# Editing a nanobody against a bacterial cupin domain-containing protein

The nanobody covers a mixed surface on its target, a bacterial cupin domain-containing protein: strands, loops and short helices whose hydrophobic side chains lie among polar and charged ones.

Target sequence: MKEINSINIMEKFSLFENEWTPHIIGELNEQYVKLCKLKNDFVWHSHENEDELFMVFKGTLLMDFRDGRTVEVKEGEILIVPKGVEHRPHTNGEIVFNLLFEPKISNYSPSAKTLVVTLCQHFKH

Starting nanobody: QVQLVESGGGLVQAGGSLRLSCAASGFTSDEIVVYWYRQAPGKEREWVAAIMWIDGRTEYADSVKGRFTISRDNAKNTVYLQMNSLKPEDTAVYYCYVLYIGDYWGQGTQVTVSA

The predicted pose of the binder on its target:
Amino acid sequence: MKEINSINIMEKFSLFENEWTPHIIGELNEQYVKLCKLKNDFVWHSHENEDELFMVFKGTLLMDFRDGRTVEVKEGEILIVPKGVEHRPHTNGEIVFNLLFEPKISNYSPSAKTLVVTLCQHFKH
Amino acid sequence: QVQLVESGGGLVQAGGSLRLSCAASGFTSDEIVVYWYRQAPGKEREWVAAIMWIDGRTEYADSVKGRFTISRDNAKNTVYLQMNSLKPEDTAVYYCYVLYIGDYWGQGTQVTVSA
């Protein structure tokens, strides 16, 4: 029987230093709970078939949309970006502690897997 | 169930090379990141290199860029750290590490670089 315990999010953030590298801390249904440290700019992208949740634990995440808005996501706030909506996450030079909630990549079609992997690689640049 | 086992450490003269291995088993996802960390006596553990299992993307600490190469062999569930142009300051216990639901550390392998 798998033990049921709470997960201390800030303790998990202390276990890695790398930026733009998502780390799985839990599973829930067909989805992963991931932590990622974000700094500076990412590129414009969208997820054709998946909604994406961002939850901020430290700092302020800035989310640009093509209609010219920038949405601030502050500590304790979430943002859900619907499938198909183009967005660009960035920060103002600070490191942002972000939780992601998204489907397991193994459940994607082969073409969707290729897109997700490419976007993950691009986060490093 | 999750296991990380390092091997390949040893004694080498400055300028030499070593290749470390980390056999990683028991993970149920290929969306993991495998790290190498090292700890010299009296110092804190420091990150050395990382590889994303799913796509092979790599990242290196500045102190080892151009000298160390991290790679993987998916068929053997093994991550390698090729260490070239070794310096005495590379002397440390080297650890394989994965954060996947829990934090998993290998037992470590000693690398000693003599002047």
């Amino acid at each position: 029987m798998k033990e049921i315990n709470s997960i201390n999010i800030m303790e998990k953030f202390s276990l890695f230093e790398n930026e733009w590298t998502p780390h799985i801390i839990g599973e829930l249904n067909e989805q992963y709970v991931k932590l990622c440290k974000l700094k500076n700019d990412f590129v414009w992208h969208s997820h054709e078939n998946e909604d994406e949740l961002f939850m901020v634990f430290k700092g302020t995440l800035l989310m640009d949309f093509r209609d010219g808005r920038t949405v601030e996501v502050k500590e304790g706030e979430i943002l859900i970006v619907p499938k198909g909506v183009e967005h660009r996450p960035h920060t103002n030079g600070e490191i942002v502690f972000n939780l992601l909630f998204e489907p397991k990549i193994s459940n994607y079609s082969p073409s969707a897997k290729t897109l997700v992997v490419t976007l993950c690689q691009h986060f490093k640049h | 169930q999750v296991q990380l086992v390092e091997s390949g450490g040893g004694l080498v003269q400055a300028g030499g090379s070593l290749r470390l291995s980390c056999a990683a088993s028991g993970f149920t996802s290929d969306e993991i990141v495998v790290y190498w960390y090292r700890q010299a006596p009296g110092k804190e553990r420091e990150w050395v290199a990382a590889i994303m299992w799913i796509d092979g993307r790599t990242e290196y600490a500045d102190s080892v860029k151009g000298r160390f190469t991290i790679s993987r062999d998916n068929a053997k569930n093994t991550v390698y750290l090729q260490m070239n142009s070794l310096k005495p300051e590379d002397t440390a216990v080297y650890y394989c590490y994965v954060l996947y639901i829990g934090d998993y550390w290998g037992q470590g392998t000693q690398v000693t670089v003599s002047a």

Residues are numbered sequentially along each chain, not by an antibody scheme. All structures are computed, and each effect comes from comparing predicted interfaces rather than from measurement.

## I54M and Y97D

The I54M/Y97D mutant shows far poorer predicted binding than the starting design. Originally, Ile54 in CDR2 rests against target Ile105 and Val117, and Tyr97 in CDR3 hydrogen-bonds to the backbone of target Leu15. The mutant cannot be placed reliably, but a charge beside that leucine may be costly.

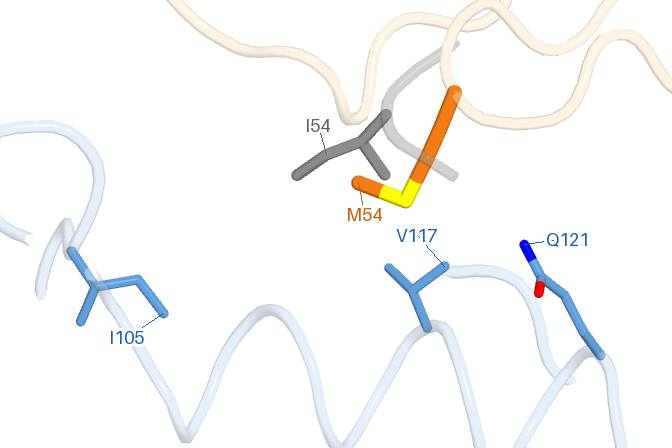
I54M beside target Ile105 and Val117, with the old side chain gray, the new one orange and target residues blue. Only one of the repeated predictions is pictured each time, with dashes for its possible hydrogen bonds; the text follows the consensus of the predictions, so the two can differ.

## E31D and Y35P

Predicted affinity following E31D and Y35P, both in CDR1, turns out far lower. Glu31 forms a salt bridge with target Lys34 and hydrogen-bonds to the backbone of target Ile105, while Tyr35 bonds to target His23. The new contacts are uncertain; aspartate may fall short, and proline may distort the nanobody's strand.

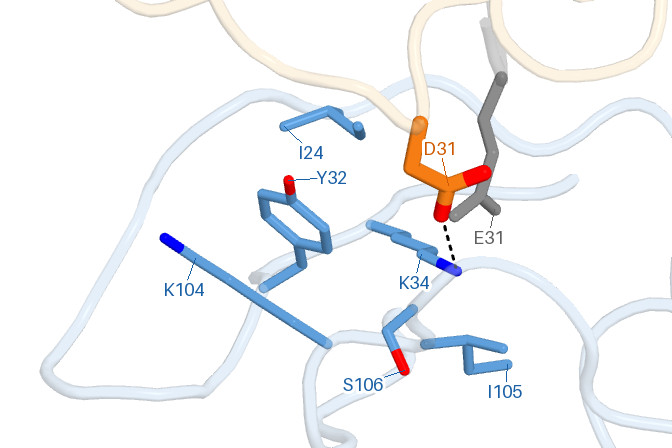
E31D among target Tyr32, Lys34 and Ile105.

## R57N and L99K

With R57N and L99K, the nanobody is predicted to bind far more loosely. Removing Arg57 from CDR2 should ease repulsion from target Lys124, yet no dependable pose emerges. Leu99 in CDR3 nestles against target Leu15, Phe16 and His23, a largely nonpolar patch that probably suits lysine poorly.

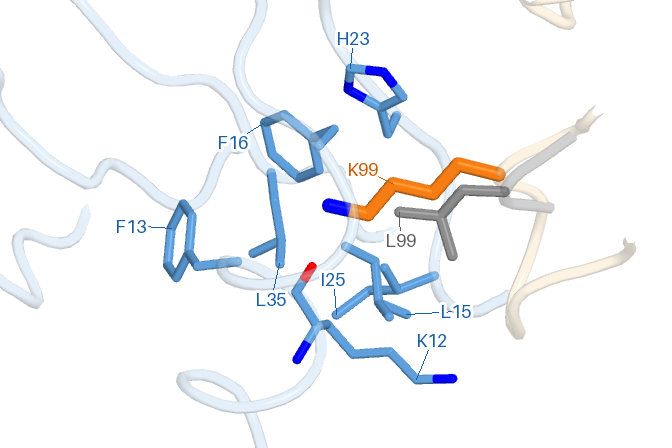
L99K, laid onto the earlier design's pose, near target Leu15, Phe16 and His23.

## D30I and E31D

The D30I/E31D mutant shows poorer computed binding. Asp30 in CDR1 only grazes target Ile105, so it has little direct contact to lose. Shortening Glu31 may weaken its salt bridge, though the mutant's placement is too uncertain to tell.

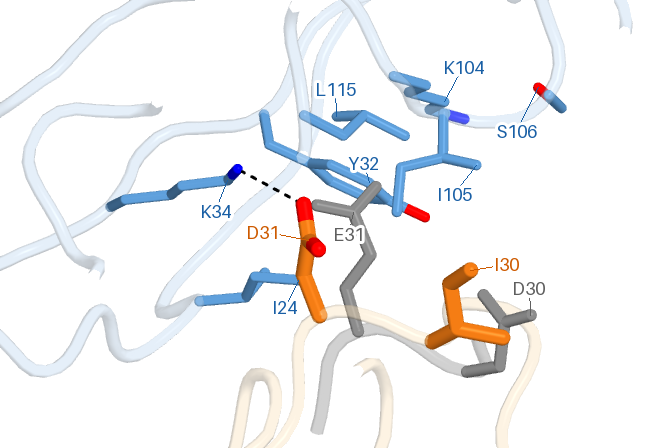
D30I and E31D near target Tyr32, Lys34 and Ile105.

## R57A and Y100D

Modelled affinity after R57A and Y100D is much lower. Tyr100 in CDR3 lies against target Ile24 and hydrogen-bonds to target Glu27. The new geometry is unresolved, but aspartate could repel that glutamate, while alanine lacks the reach of Arg57.

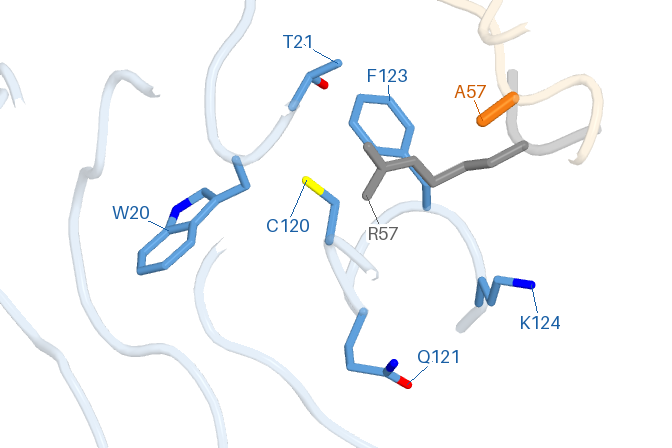
R57A near target Trp20, Thr21 and Lys124.

## Y35R and L99M

Once Y35R and L99M are made, the nanobody is expected to bind much more loosely. Both original residues touch target His23, and neither replacement can be located with confidence. A charged arginine and a flexible methionine may fit poorly around that ring.

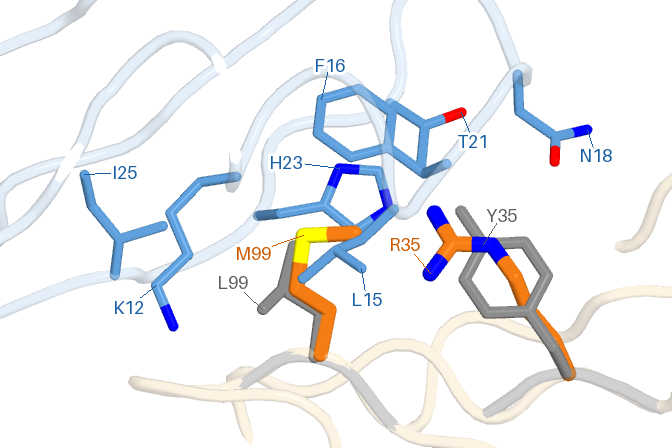
Y35R and L99M, superimposed on the earlier design's pose, near target Phe16, Asn18 and His23.

## D30N and E31D

The D30N/E31D mutant shows much poorer predicted binding. Asparagine removes a peripheral charge, and no reliable arrangement is found. Every mutant carrying Asp31 has lost ground, which suggests that glutamate's reach toward target Lys34 matters, although E31D is never tested alone.

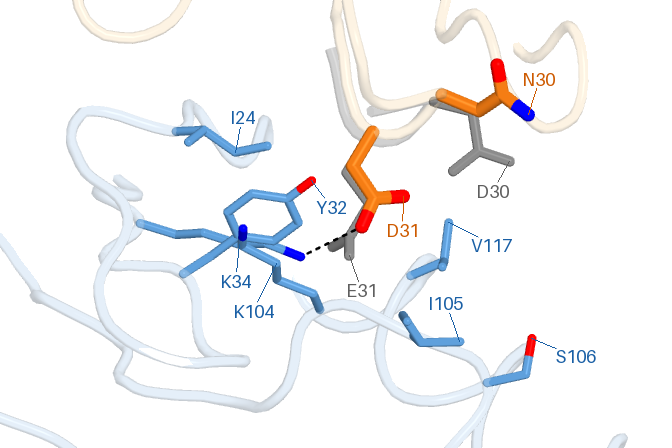
D30N and E31D beside target Tyr32, Lys34 and Ile105.

## L99I and Y100K

Computed affinity following L99I and Y100K turns out far lower. Isoleucine keeps position 99 hydrophobic, whereas lysine removes the ring that covers target Ile24. Lysine could in principle pair with target Glu27, but there is no trustworthy pose to support this.

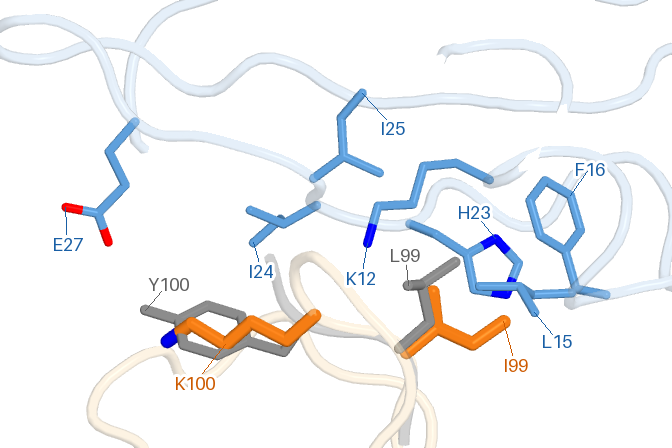
L99I and Y100K, laid onto the earlier design's pose, near target Phe16, Ile24 and Glu27.

## I54L and R57S

With I54L and R57S in CDR2, the nanobody is predicted to bind more loosely. Leucine changes the shape presented to target Ile105 and Val117, and serine is probably too short to reach target Lys124. The new contacts are too uncertain to explain the loss.

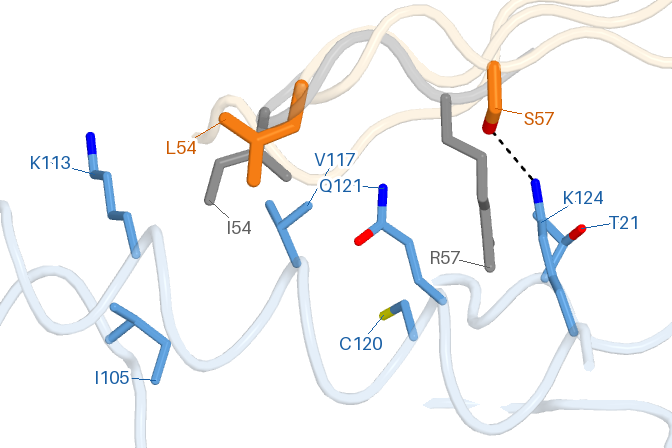
I54L and R57S near target Ile105, Val117 and Lys124.

## D55M and L99I

The D55M/L99I mutant shows better predicted binding and replaces the starting design as the best design so far. In CDR2, Asp55 lies against target Val117 and Gln121; Met55 instead meets target Cys120, as does the nanobody's Met52. Arg57 shifts from target Lys124 to Phe123, and Ile54 loses target Val117. Ile99 keeps leucine's partners.

A nonpolar side chain on this target helix, with less charge repulsion nearby, plausibly helps, but the two edits cannot be separated.

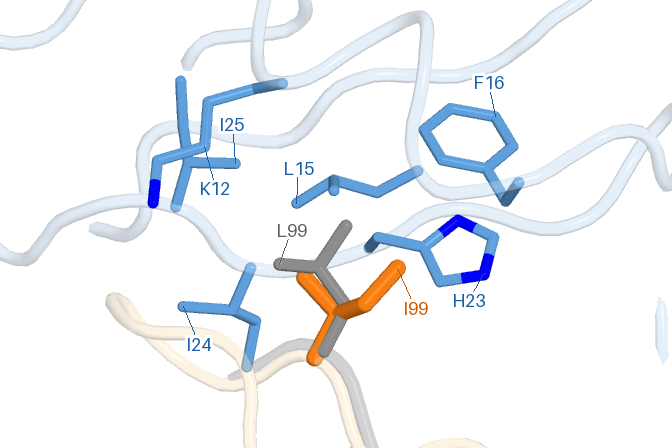
L99I among target Leu15, Phe16 and His23.

## S29W and I101E

Modelled affinity after S29W and I101E is far below that of the best design so far. Ser29 in CDR1 hydrogen-bonds to target Tyr32. Ile101 in CDR3 touches target Ile25, and its backbone bonds to target Lys12 and Ile24. The mutant's pose is unresolved; tryptophan may crowd its site, and glutamate may be repelled by target Glu27.

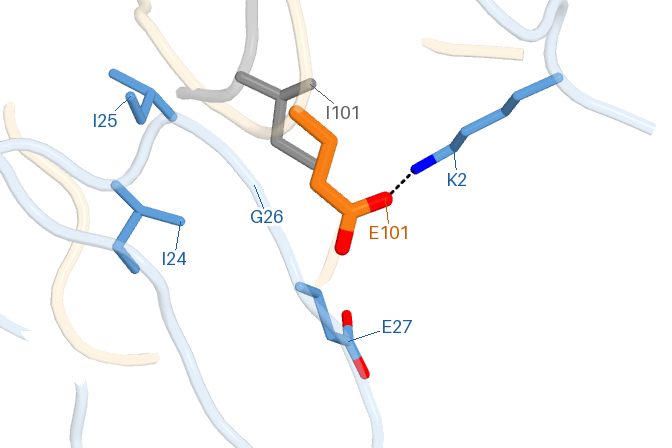
I101E near target Ile24, Ile25 and Glu27.

## S29P and Y100M

Once S29P and Y100M are introduced, the nanobody is expected to bind more loosely. Pro29 loses the hydrogen bond to target Tyr32, although the nanobody's Asp30 takes it up. Met100 only brushes the target and makes no bond to its Glu27. Neighbouring Ile101 also loses its backbone pairing with target Ile24, suggesting that Tyr100 helps hold CDR3 against the strand.

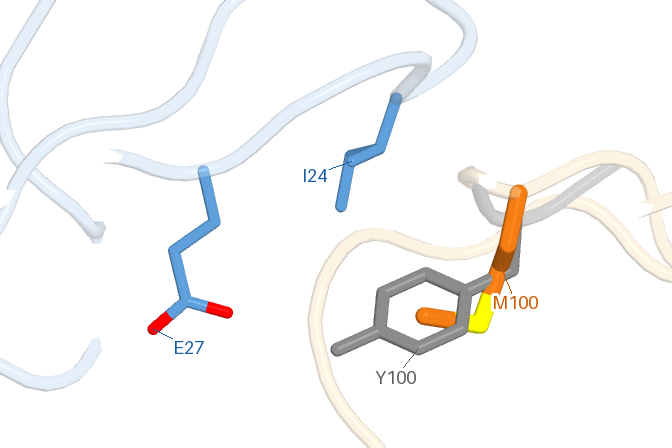
Y100M beside target Ile24 and Glu27.

## A50H and G102D

The A50H/G102D mutant shows better computed binding, and both edits are carried forward. Ala50 in CDR2 has no lasting contact, whereas the larger His50 reaches target Asn18. In CDR3, Asp102 turns glycine's faint contact with target Lys12 into a salt bridge. Together these gains apparently outweigh a lost hydrogen bond between the nanobody's Glu59 and target Asn18.

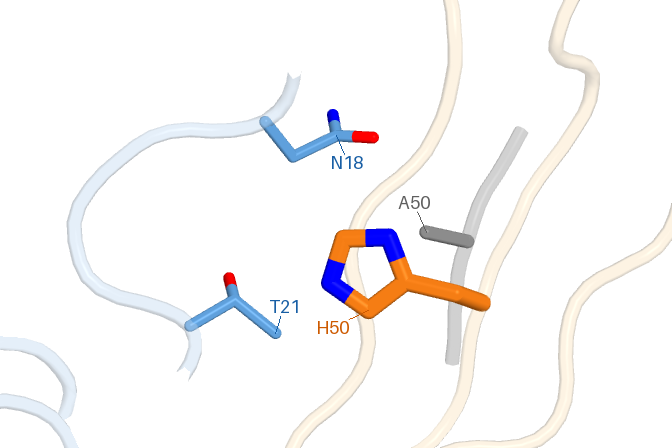
A50H beside target Asn18 and Thr21.

## Y97F and D102W

Predicted affinity following Y97F and D102W turns out lower than for the best design so far. Phe97 lacks the hydroxyl that bonds to the backbone of target Leu15, and hardly reaches that residue. Trp102 gives up the salt bridge and only skims target Glu3 and Lys12. Two polar interactions seem to be traded for little packing.

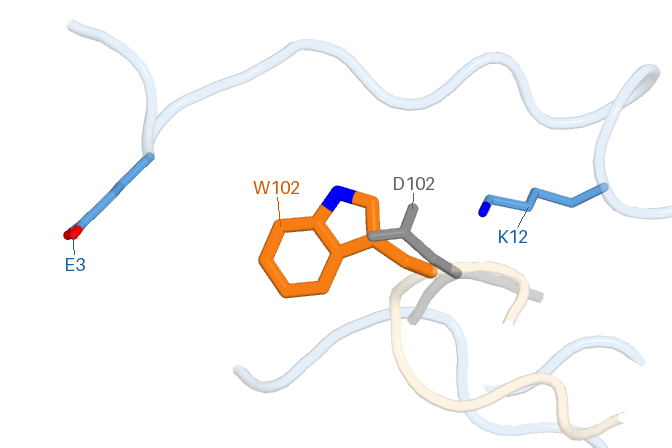
D102W near target Glu3 and Lys12.

## E31V and I101Y

With E31V and I101Y, the nanobody is modelled as binding more loosely. Val31 touches target Ile24 and Lys34 but loses glutamate's salt bridge and hydrogen bond. Tyr101 keeps the backbone bonds, spreads along the target strand and bonds to its Glu27, while Tyr100 loses its own bond there. The added packing apparently cannot repay the polar losses.

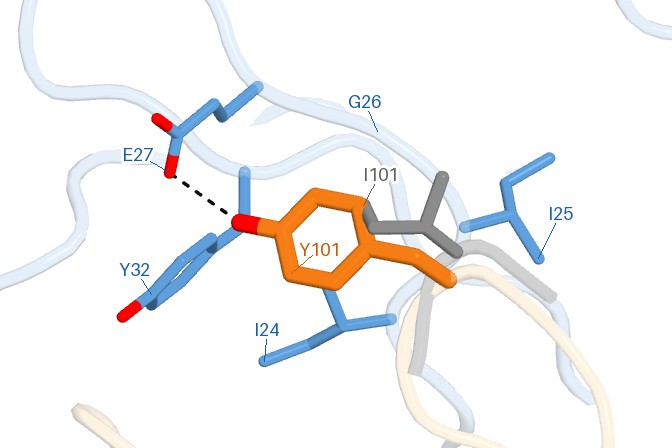
I101Y alongside target Ile24, Ile25, Gly26 and Glu27.

## Y35N and Y97W

The Y35N/Y97W mutant shows better predicted binding and becomes the best design so far. Trp97 exchanges tyrosine's hydrogen bond for packing against target Leu15 and Phe16, a surface that plausibly suits its broad ring. Asn35 gives up target His23 and scarcely meets target Asn18.

Nearby, the nanobody's Val33 gains target His23, and His50 bonds to target Asn18 and touches Thr21, although Ile54 loses target Ile105. The smaller residue at position 35 may make room for tryptophan, but neither edit is tested alone.

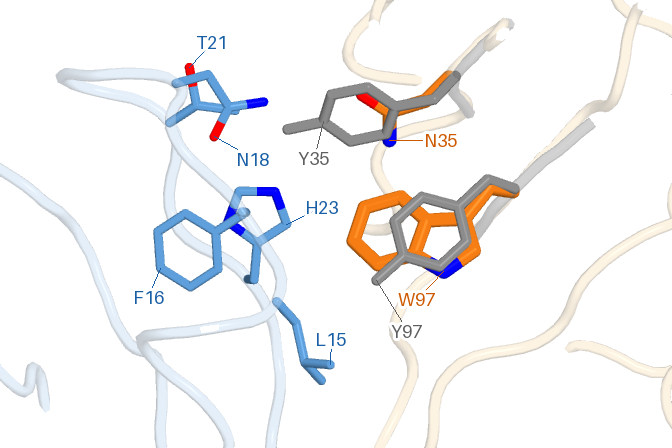
Y35N and Y97W near target Leu15, Phe16, Asn18 and His23.

## V33A and I99E

Computed affinity after V33A and I99E is far lower. Val33 in CDR1 contacts target Thr21 and His23, and Ile99 covers target Leu15, Phe16 and His23. No credible pose results; alanine probably leaves a gap, while glutamate would bring charge into a largely nonpolar patch.

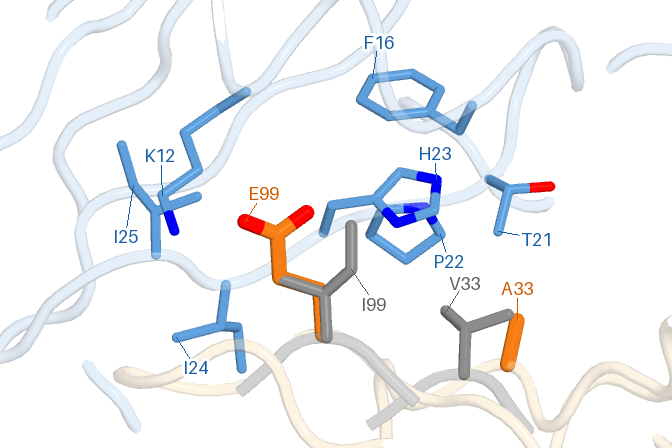
V33A and I99E near target Phe16, Thr21 and His23.

## The resulting design

The best design overall carries Y35N, A50H, D55M, Y97W, L99I and G102D. It is predicted to bind far better than the starting nanobody, with a confidently modelled interface.

Final sequence: QVQLVESGGGLVQAGGSLRLSCAASGFTSDEIVVNWYRQAPGKEREWVAHIMWIMGRTEYADSVKGRFTISRDNAKNTVYLQMNSLKPEDTAVYYCWVIYIDDYWGQGTQVTVSA

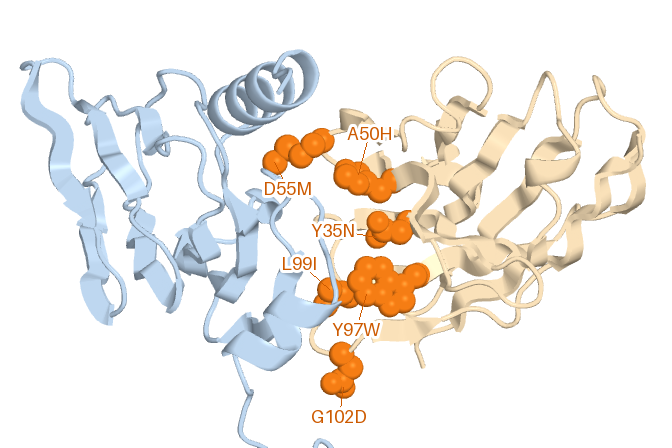
The whole final complex, with the target pale blue, the nanobody pale orange and side chains that differ from the start as orange spheres.

## What this target wants from a binder

The predictions favor a CDR3 that covers target Leu15 and Phe16 with hydrophobic bulk, here Trp97 and Ile99. Tyr100 supplies a ring for target Ile24 and a hydrogen bond to target Glu27, Ile101 pairs its backbone with the same strand, and Asp102 offers an acid to target Lys12.

In CDR1, they favor a small polar Ser29 for target Tyr32, a long acidic Glu31 for target Lys34, and a nonpolar Val33 against target Thr21 and His23. In CDR2, His50 hydrogen-bonds to target Asn18, and Met52 and Met55 give nonpolar cover around target Cys120. Arg57 ends up hydrogen-bonded to target Trp20 and Thr21, and Glu59 to target His125.

Because the edits come in pairs, preferences at single positions remain inferences. Within that limit, the predictions argue against charge at nanobody positions 97 and 99 to 101, proline or arginine at 35, shortening Glu31, and removing the ring of Tyr100.